The binder covered a patch of small ribosomal subunit protein uS5 from Bacteroides thetaiotaomicron where strands meet a short loop and a helix. Nonpolar side chains filled the middle of this surface, with charged ones around the rim. All structures and binding outcomes described here came from computation, and none was measured.

Target sequence: MAGVNNRVKVTNDIELKDRLVAINRVTKVTKGGRTFSFSAIVVVGNEEGIIGWGLGKAGEVTAAIAKGVESAKKNLVKVPVLKGTVPHEQSAKFGGAEVFIKPASHGTGVVAGGAMRAVLESVGITDVLAKSKGSSNPHNLVKATIEALSEMRDARMIAQNRGISVEKVFRG

Starting design, an 80-residue minibinder: QEEEDEEEVAWLYRLLEEIERELRNGKREDFFRRLFEGIIEFIRERLKKKFEKFSRKDMRKLLELLEKVIDEFERKYPRR

Predicted structure:
């Protein structure tokens, strides 16, 4: 169980924007035969370094999306965003997906596929180069992207998240 | 493969019918104000992938419903 050093709780001060990443139809077998349900993957973010994702399941798509939004708000983390980009290159894997994220200069824009773009834009990145390989499953791509962002190091975030001073980090 | 693609087109059509019904009934206003554009973009991206596999004729009904749903949203919730 991670110490959740990056985790953030929703407060009245946080204005979140929602983005839909994916909807899938799921077949259920019940006593009455086959029924369908839907799952929705949603990303929420404040465009200032806070990001979360959620999964919702319901008998109707709009309800599934709404549940996904609620779930995402309970799963927020803070990640480093520096001048509209990321502090350094980072990769991460989740499931069969591997993502690669690189800083980019002002004016580049968000160069990413749909699932990764949803995460990167929601967190407030405006200039970044991102690619993926392996699985194209949106669930895996979202998780891998957030993992990569969470693994990025900013000395201020490291000190804040671990309760140690930046001076201690550099002195050893 | 072709059968799975036809099933996806069919459920995308049903999704649009659900949205159109909810828009007409005036339900979930805040939800649609926040998420409608994202839902429509999701549908558009899925249809772009199908375009290379299906003719435009096969998707005509779905595209017409998509336009109808967009028009209804804009009439019901003039942009903010």
């Amino acid at each position: 169980m991670a110490g959740v050093n990056n985790r953030v709780k929703v407060t009245n001060d946080i204005e979140l924007k929602d983005r839909l990443v994916a909807i899938n139809r799921v077949t259920k077998v019940t006593k009455g035969g086959r029924t369908f349900s839907f799952s929705a993957i949603v990303v929420v973010g404040n465009e200032e370094g806070i990001i979360g994702w959620g999964l919702g399941k319901a008998g109707e798509v709009t309800a599934a999306i709404a549940k996904g939004v609620e779930s995402a708000k309970k799963n927020l983390v803070k990640v480093p965003v520096l001048k509209g980009t990321v502090p350094h290159e980072q990769s991460a894997k989740f499931g069969g997906a591997e993502v690669f994220i690189k800083p980019a200069s002002h004016g580049t824009g968000v160069v990413a596929g749909g699932a990764m773009r949803a995460v990167l834009e929601s967190v407030g990145i405006t200039d970044v180069l991102a690619k993926s390989k392996g699985s194209s499953n949106p669930h895996n791509l979202v998780k891998a992207t957030i993992e990569a962002l969470s693994e990025m190091r900013d000395a201020r975030m490291i000190a804040q998240n671990r309760g140690i001073s930046v001076e201690k980090v550099f002195r050893g | 493969q072709e059968e799975e693609d036809e099933e996806e087109v069919a459920w995308l059509y049903r999704l649009l019918e659900e949205i159109e019904r909810e828009l007409r009934n005036g339900k979930r206003e805040d939800f649609f104000r926040r998420l409608f554009e994202g839902i429509i973009e999701f549908i558009r991206e899925r249809l772009k992938k199908k375009f290379e596999k299906f003719s435009r004729k096969d998707m005509r009904k779905l595209l017409e419903l998509l336009e109808k749903v967009i028009d209804e949203f804009e009439r019901k919730y003039p942009r903010r």

In helix 1 of the binder, E7 formed a salt bridge with target R25, W11 and L15 lay against target I23 and V61 respectively, and E18 and E22 hydrogen-bonded to target T62. In helix 2, F31, I39 and F42 covered a nonpolar stretch including target L20, A22, I23 and I65. Each variant was built on the best design so far and compared with it.

## Variant 1

The binder mutations E7→D, L15→Q, R34→K and R46→N were expected to reduce affinity sharply. No reliable bound structure emerged. Binder E7 and R34 had formed salt bridges with target R25 and D18, respectively, and glutamine put a polar group where L15 had met target V61. Any of these changes could have mattered.

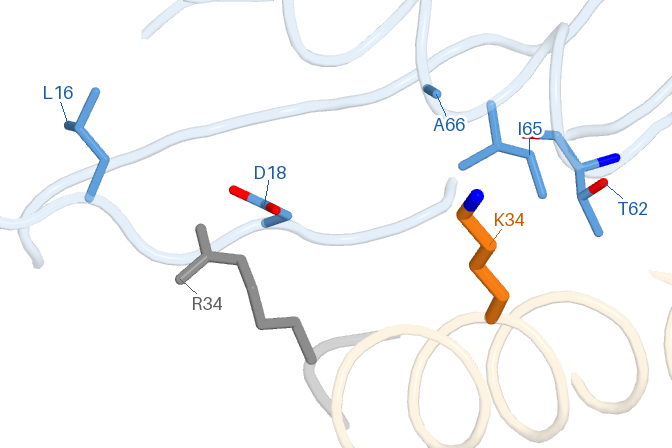
Binder R34→K, overlaid on the earlier pose near target D18, with the old side chain gray, the new one orange and target residues blue. Each close-up shows one of several predicted models, with close polar atoms joined by dashes; the text follows the consensus of the predictions, so the two can differ.

## Variant 2

With E18→D and I39→A, predicted affinity fell steeply, and the binder could not be placed with confidence. Binder E18 had hydrogen-bonded to target V61 and T62, while I39 had rested on target L20 and I65. Alanine may have left a hollow there, though the mutations were not separated.

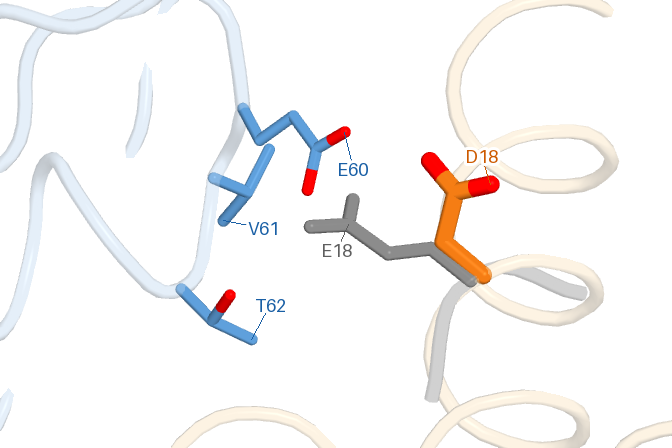
Binder E18→D on the earlier pose, beside target E60, V61 and T62.

## Variant 3

R28→Q, L35→N, I39→Y and F42→V together were computed to be unfavorable. The binding geometry became uncertain. All the original residues had touched the target, so reshaping this much of the contact face may have spoiled its fit.

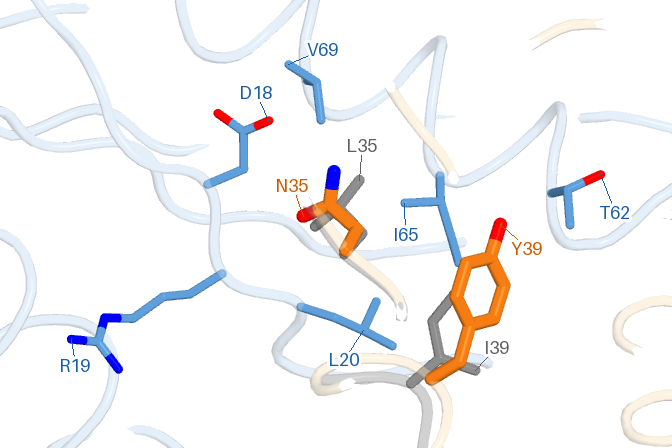
Binder L35→N and I39→Y on the earlier pose, near target D18, L20 and I65.

## Variant 4

The modelled interaction got much weaker with R34→L, I39→T, F42→A and R46→K. No dependable pose was found. Leucine could not keep binder R34's salt bridge to target D18, and the smaller residues at 39 and 42 probably left target L20 less covered.

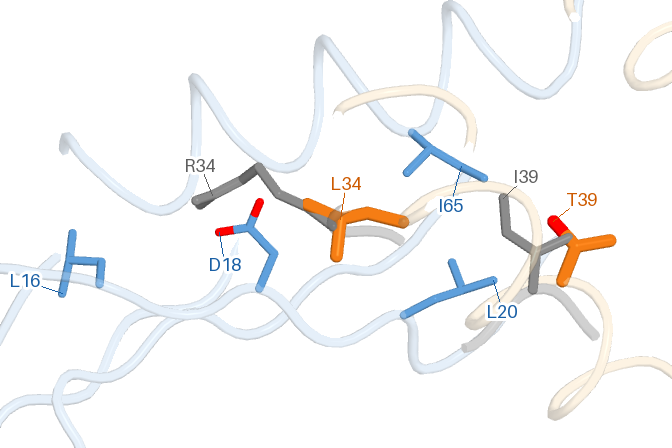
Binder R34→L and I39→T on the earlier pose, near target D18, L20 and I65.

## Variant 5

L15→M, E18→D, I19→V and F42→W were expected to enhance affinity greatly, and all were carried forward in the new best design so far. Where leucine had met only target V61, the longer, flexible M15 also reached target I23 and F38, plausibly filling that nonpolar patch better. Binder D18 gave up the glutamate's hydrogen bonds but eased away from the like charge of target E60.

Binder V19 only grazed target V61, and W42 kept target A22 and I23 while losing L20. Binder E7 gained a backbone hydrogen bond with target R25, a salt bridge with target R34 and contact with target F36. No single mutation could be credited, but E18→D, also present in variant 2, was evidently compatible with a favorable prediction.

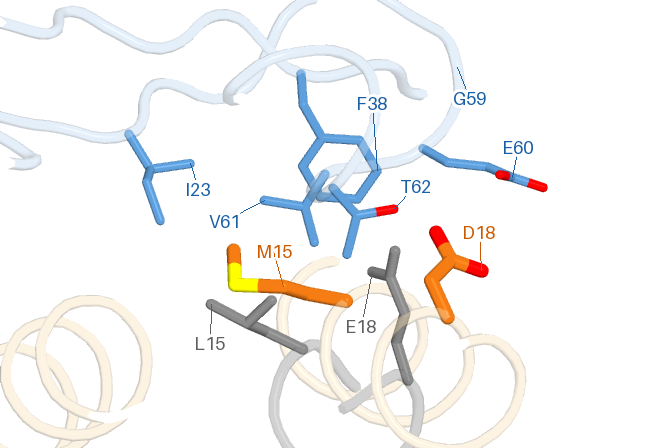
Binder E18→D and L15→M among target I23, F38, E60, V61 and T62.

## Variant 6

Combining E8→M, E22→N, F31→Y and F32→I was predicted to be highly damaging. The complex had no trustworthy arrangement. Binder E22, F31 and F32 had surrounded target T62, and disturbing them together perhaps outweighed any relief of repulsion between binder E22 and target E60.

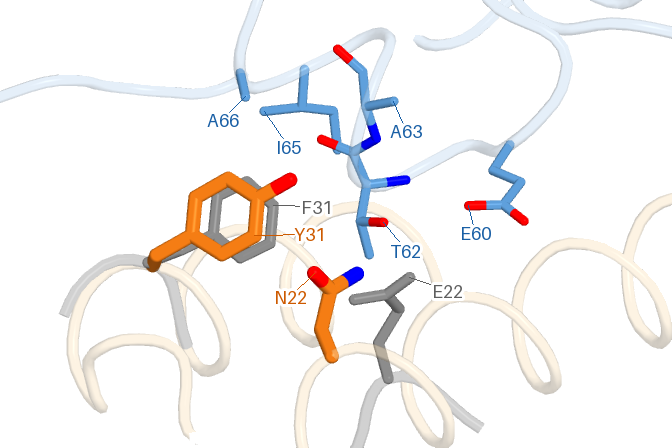
Binder F31→Y and E22→N on the earlier pose, near target E60, T62 and I65.

## Variant 7

Predicted affinity dropped far with E7→L, E8→D, F32→L and R34→H, leaving the pose unresolved. Leucine could not replace binder E7's salt bridge to target R34. Histidine, short and mostly neutral, was likewise a doubtful substitute for binder R34 opposite target D18.

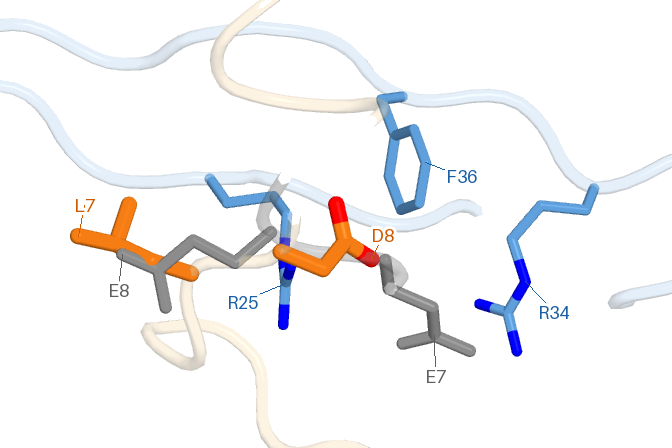
Binder E7→L and E8→D on the earlier pose, beside target R25, R34 and F36.

## Variant 8

E7→D with W42→I was computed to be favorable, and both were kept in the new best design so far. Binder D7 lost the backbone hydrogen bond with target R25 but retained the salt bridge to target R34 and contact with target F36. Binder I42 regained target L20 while holding A22 and I23, and binder R46 gained a hydrogen bond to the backbone of target I23. The compact isoleucine may have let helix 2 settle against the strand, although neither mutation was tested alone.

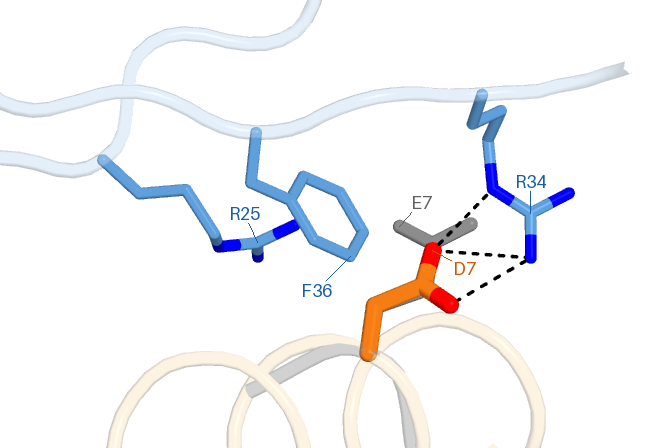
Binder E7→D beside target R25, R34 and F36.

## Variant 9

R14→V and K27→P were expected to reduce affinity substantially. No convincing placement remained. Binder R14 had hydrogen-bonded to the backbone of target F36 and G59, which valine's side chain cannot do. Binder K27 had made no lasting contact, but proline might have distorted its loop.

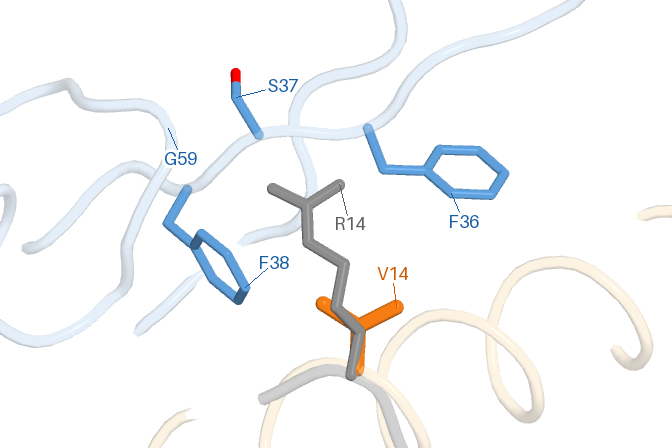
Binder R14→V on the earlier pose, near target F36 and G59.

## Variant 10

Pairing R14→V with I42→F made the modelled interaction far weaker, with no clear binding mode. Phenylalanine at 42 had touched the same target residues as isoleucine in the starting design, so suspicion fell more on the loss of binder R14.

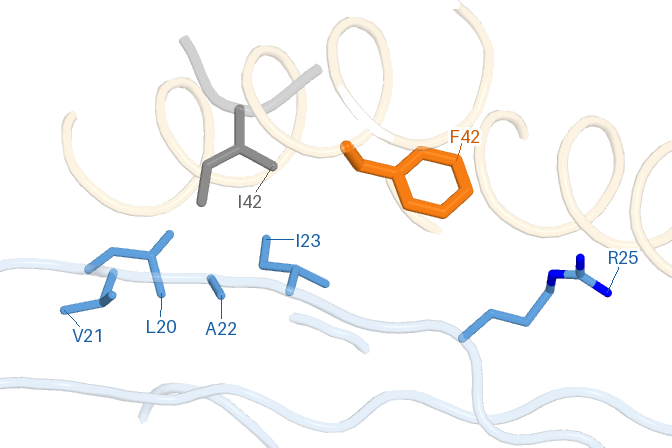
Binder I42→F on the earlier pose, against target L20, A22 and I23.

## Variant 11

R14→V alongside binder F36→L was computed to be strongly unfavorable. The pose was again unreliable. Binder F36 had no consistent contact with the target, and three steep declines now shared R14→V, suggesting that the arginine's hydrogen bonds anchored helix 1.

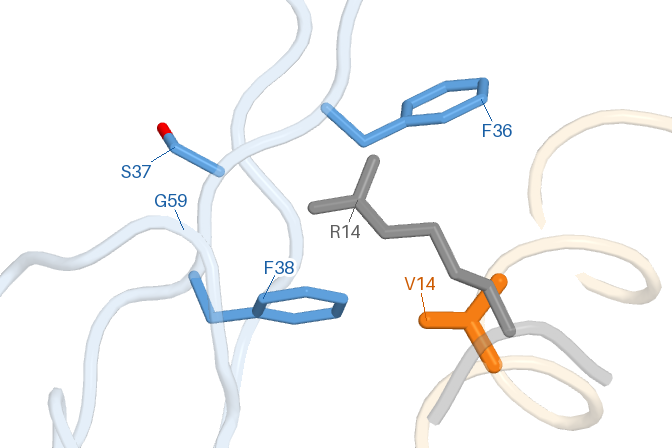
Binder R14→V near target F36, S37, F38 and G59.

## Variant 12

With W11→N and G38→I, predicted affinity fell heavily, and the docking became uncertain. Binder W11 had spread across target I23, N24, R25, F36 and F38 and hydrogen-bonded to the backbone of target S37. Asparagine was probably too small to cover that area, while isoleucine at 38 may have crowded target L20.

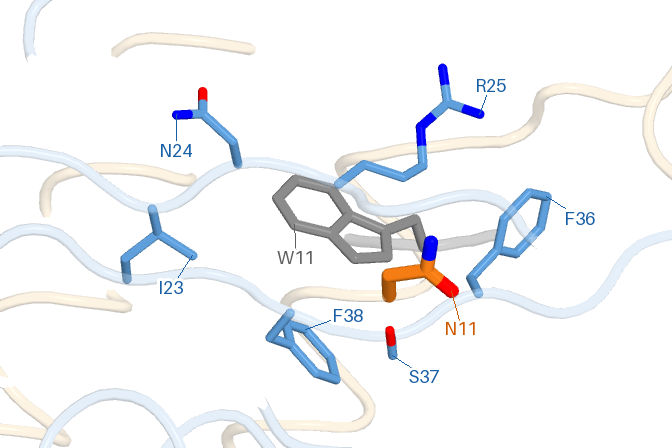
Binder W11→N on the earlier pose, among target I23, R25, F36 and F38.

## Variant 13

E4→H and F32→N were predicted to be damaging. Binder H4 merely brushed target R25, where glutamate had formed a salt bridge, and binder E8 lost its bridge to that arginine too. Binder N32 traded packing on target T62 for a hydrogen bond to target D18.

Binder E22 lost its hydrogen bond to target T62 and left the vicinity of target E60. Binder D18 moved against that glutamate, like charge to like, and bonded to the backbone of target V61. The new hydrogen bonds apparently did not repay the losses.

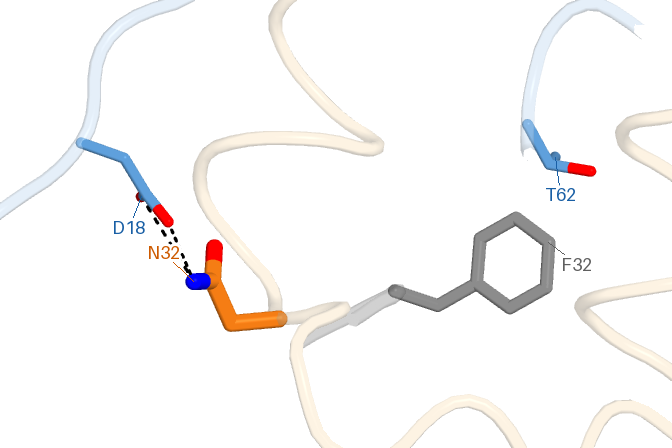
Binder F32→N with target D18 and T62.

## Variant 14

E8→I plus R14→M was expected to reduce affinity severely. No credible complex resulted. Isoleucine removed a salt bridge to target R25, and methionine, though long, lacked arginine's hydrogen-bond donors for the target backbone.

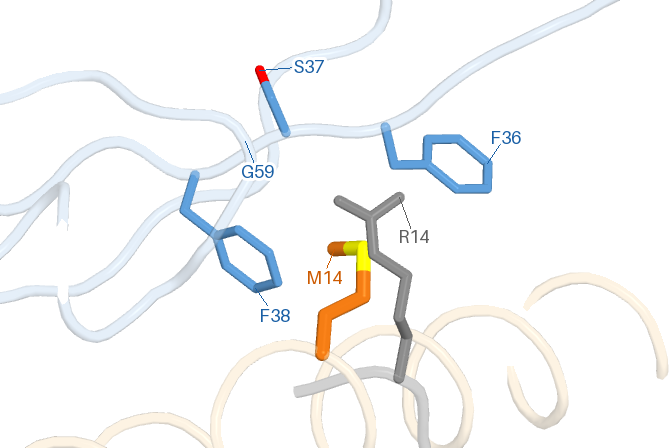
Binder R14→M on the earlier pose, near target F36 and G59.

## Variant 15

The modelled interaction weakened greatly under D7→N, D18→A, R28→K and F31→M, and the binder's position was left in doubt. Asparagine removed the charge facing target R34, and methionine replaced a ring lying on target T62 and I65. Binder D18 had hardly touched the target, so its contacts explained little.

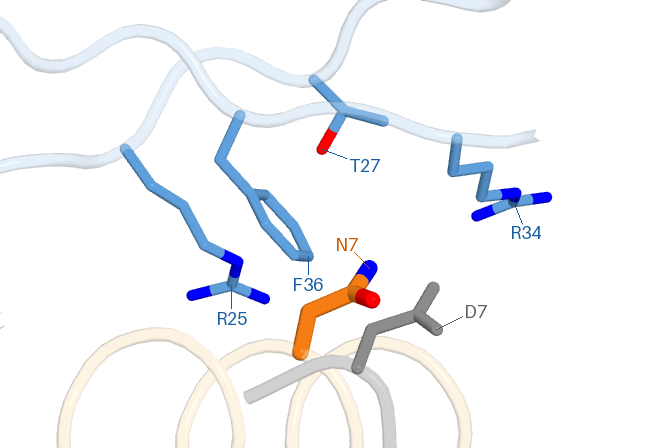
Binder D7→N near target R25, R34 and F36.

## Variant 16

R14→Y and R28→L were computed to be very unfavorable. No pose could be trusted. Tyrosine's rigid ring and lone hydroxyl probably could not reproduce arginine's bonds to target F36 and G59, and binder R28's contact with target T62 may also have suffered.

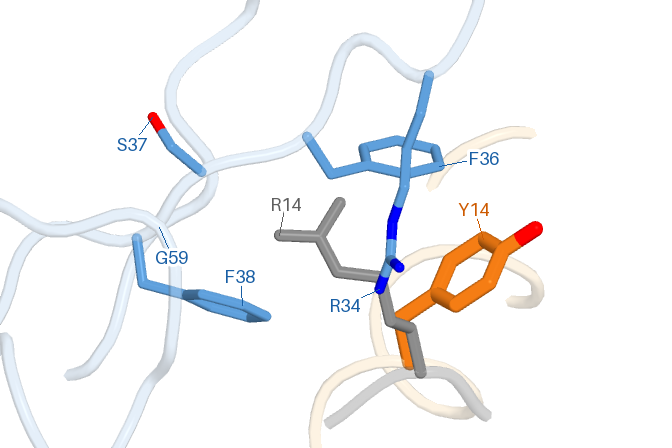
Binder R14→Y near target F36, S37, F38 and G59.

## Variant 17

Predicted affinity plunged with W11→N, F31→K, G38→I and R46→E. The bound orientation was undetermined. Besides losing the tryptophan, this variant put a charge beside nonpolar target I65 and removed the donors with which binder R46 had bonded to target I23 and N24.

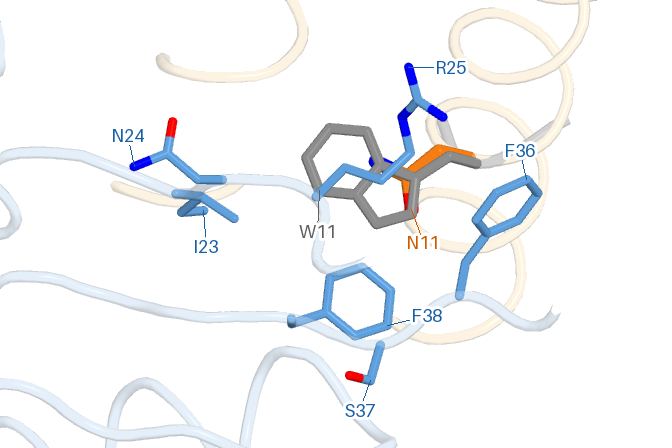
Binder W11→N on the earlier pose, near target I23, N24, R25 and F38.

## Variant 18

D7→A, W11→N, F31→K and I42→W were predicted to be severely damaging, with no well-defined pose. Tryptophan at 42 had been accommodated in variant 5. The likelier causes were the lost salt bridge to target R34 and the missing rings at binder positions 11 and 31.

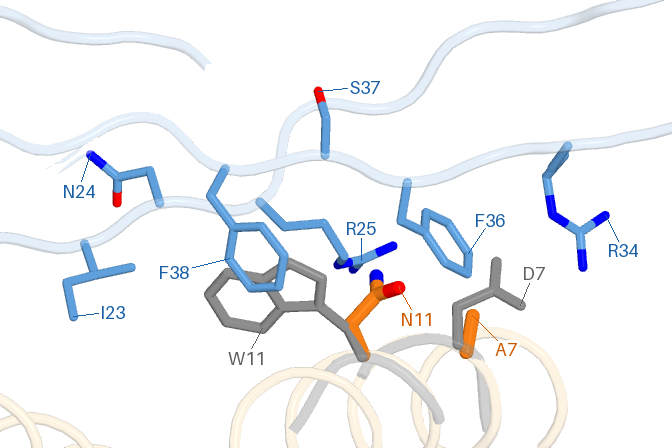
Binder W11→N and D7→A on the earlier pose, near target R25, R34, F36 and F38.

## The resulting design

Variant 8 was the best overall, with a confidently modelled interface and far higher predicted affinity than the start. It carried E7→D, L15→M, E18→D, I19→V and F42→I.

Final sequence: QEEEDEDEVAWLYRMLEDVERELRNGKREDFFRRLFEGIIEIIRERLKKKFEKFSRKDMRKLLELLEKVIDEFERKYPRR

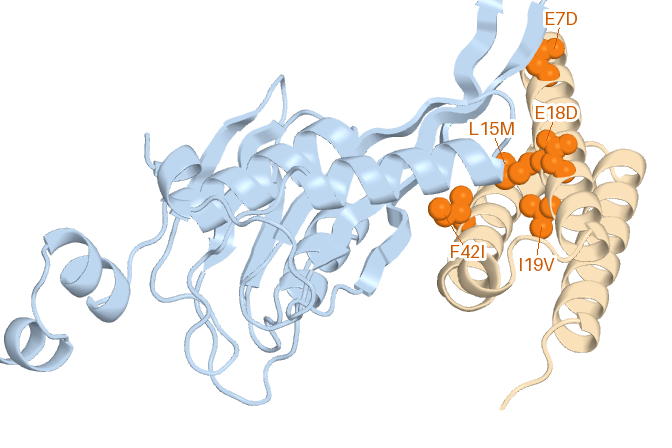
The whole final complex, with the target pale blue, the binder pale orange and side chains differing from the start as orange spheres.

## What this target wants

Because mutations always came in groups, these preferences were inferred. On helix 1, the predictions favored a large aromatic at binder position 11 and a flexible nonpolar residue at 15, both covering target I23 and F38. They favored arginine at 14 for the backbone of target F36 and G59, and acids at 4, 7 and 8 facing target R25 and R34.

On helix 2, they favored phenylalanines at binder positions 31 and 32 against target T62, and isoleucines at 39 and 42 over target L20 and its nonpolar neighbors. Arginines at binder positions 34 and 46 suited target D18 and the strand edge at target I23 and N24, respectively.

The predictions argued against shrinking binder W11, replacing binder R14, neutralizing the acids that face the target's arginines, pressing an acid against target E60, or putting small or polar side chains on the nonpolar center.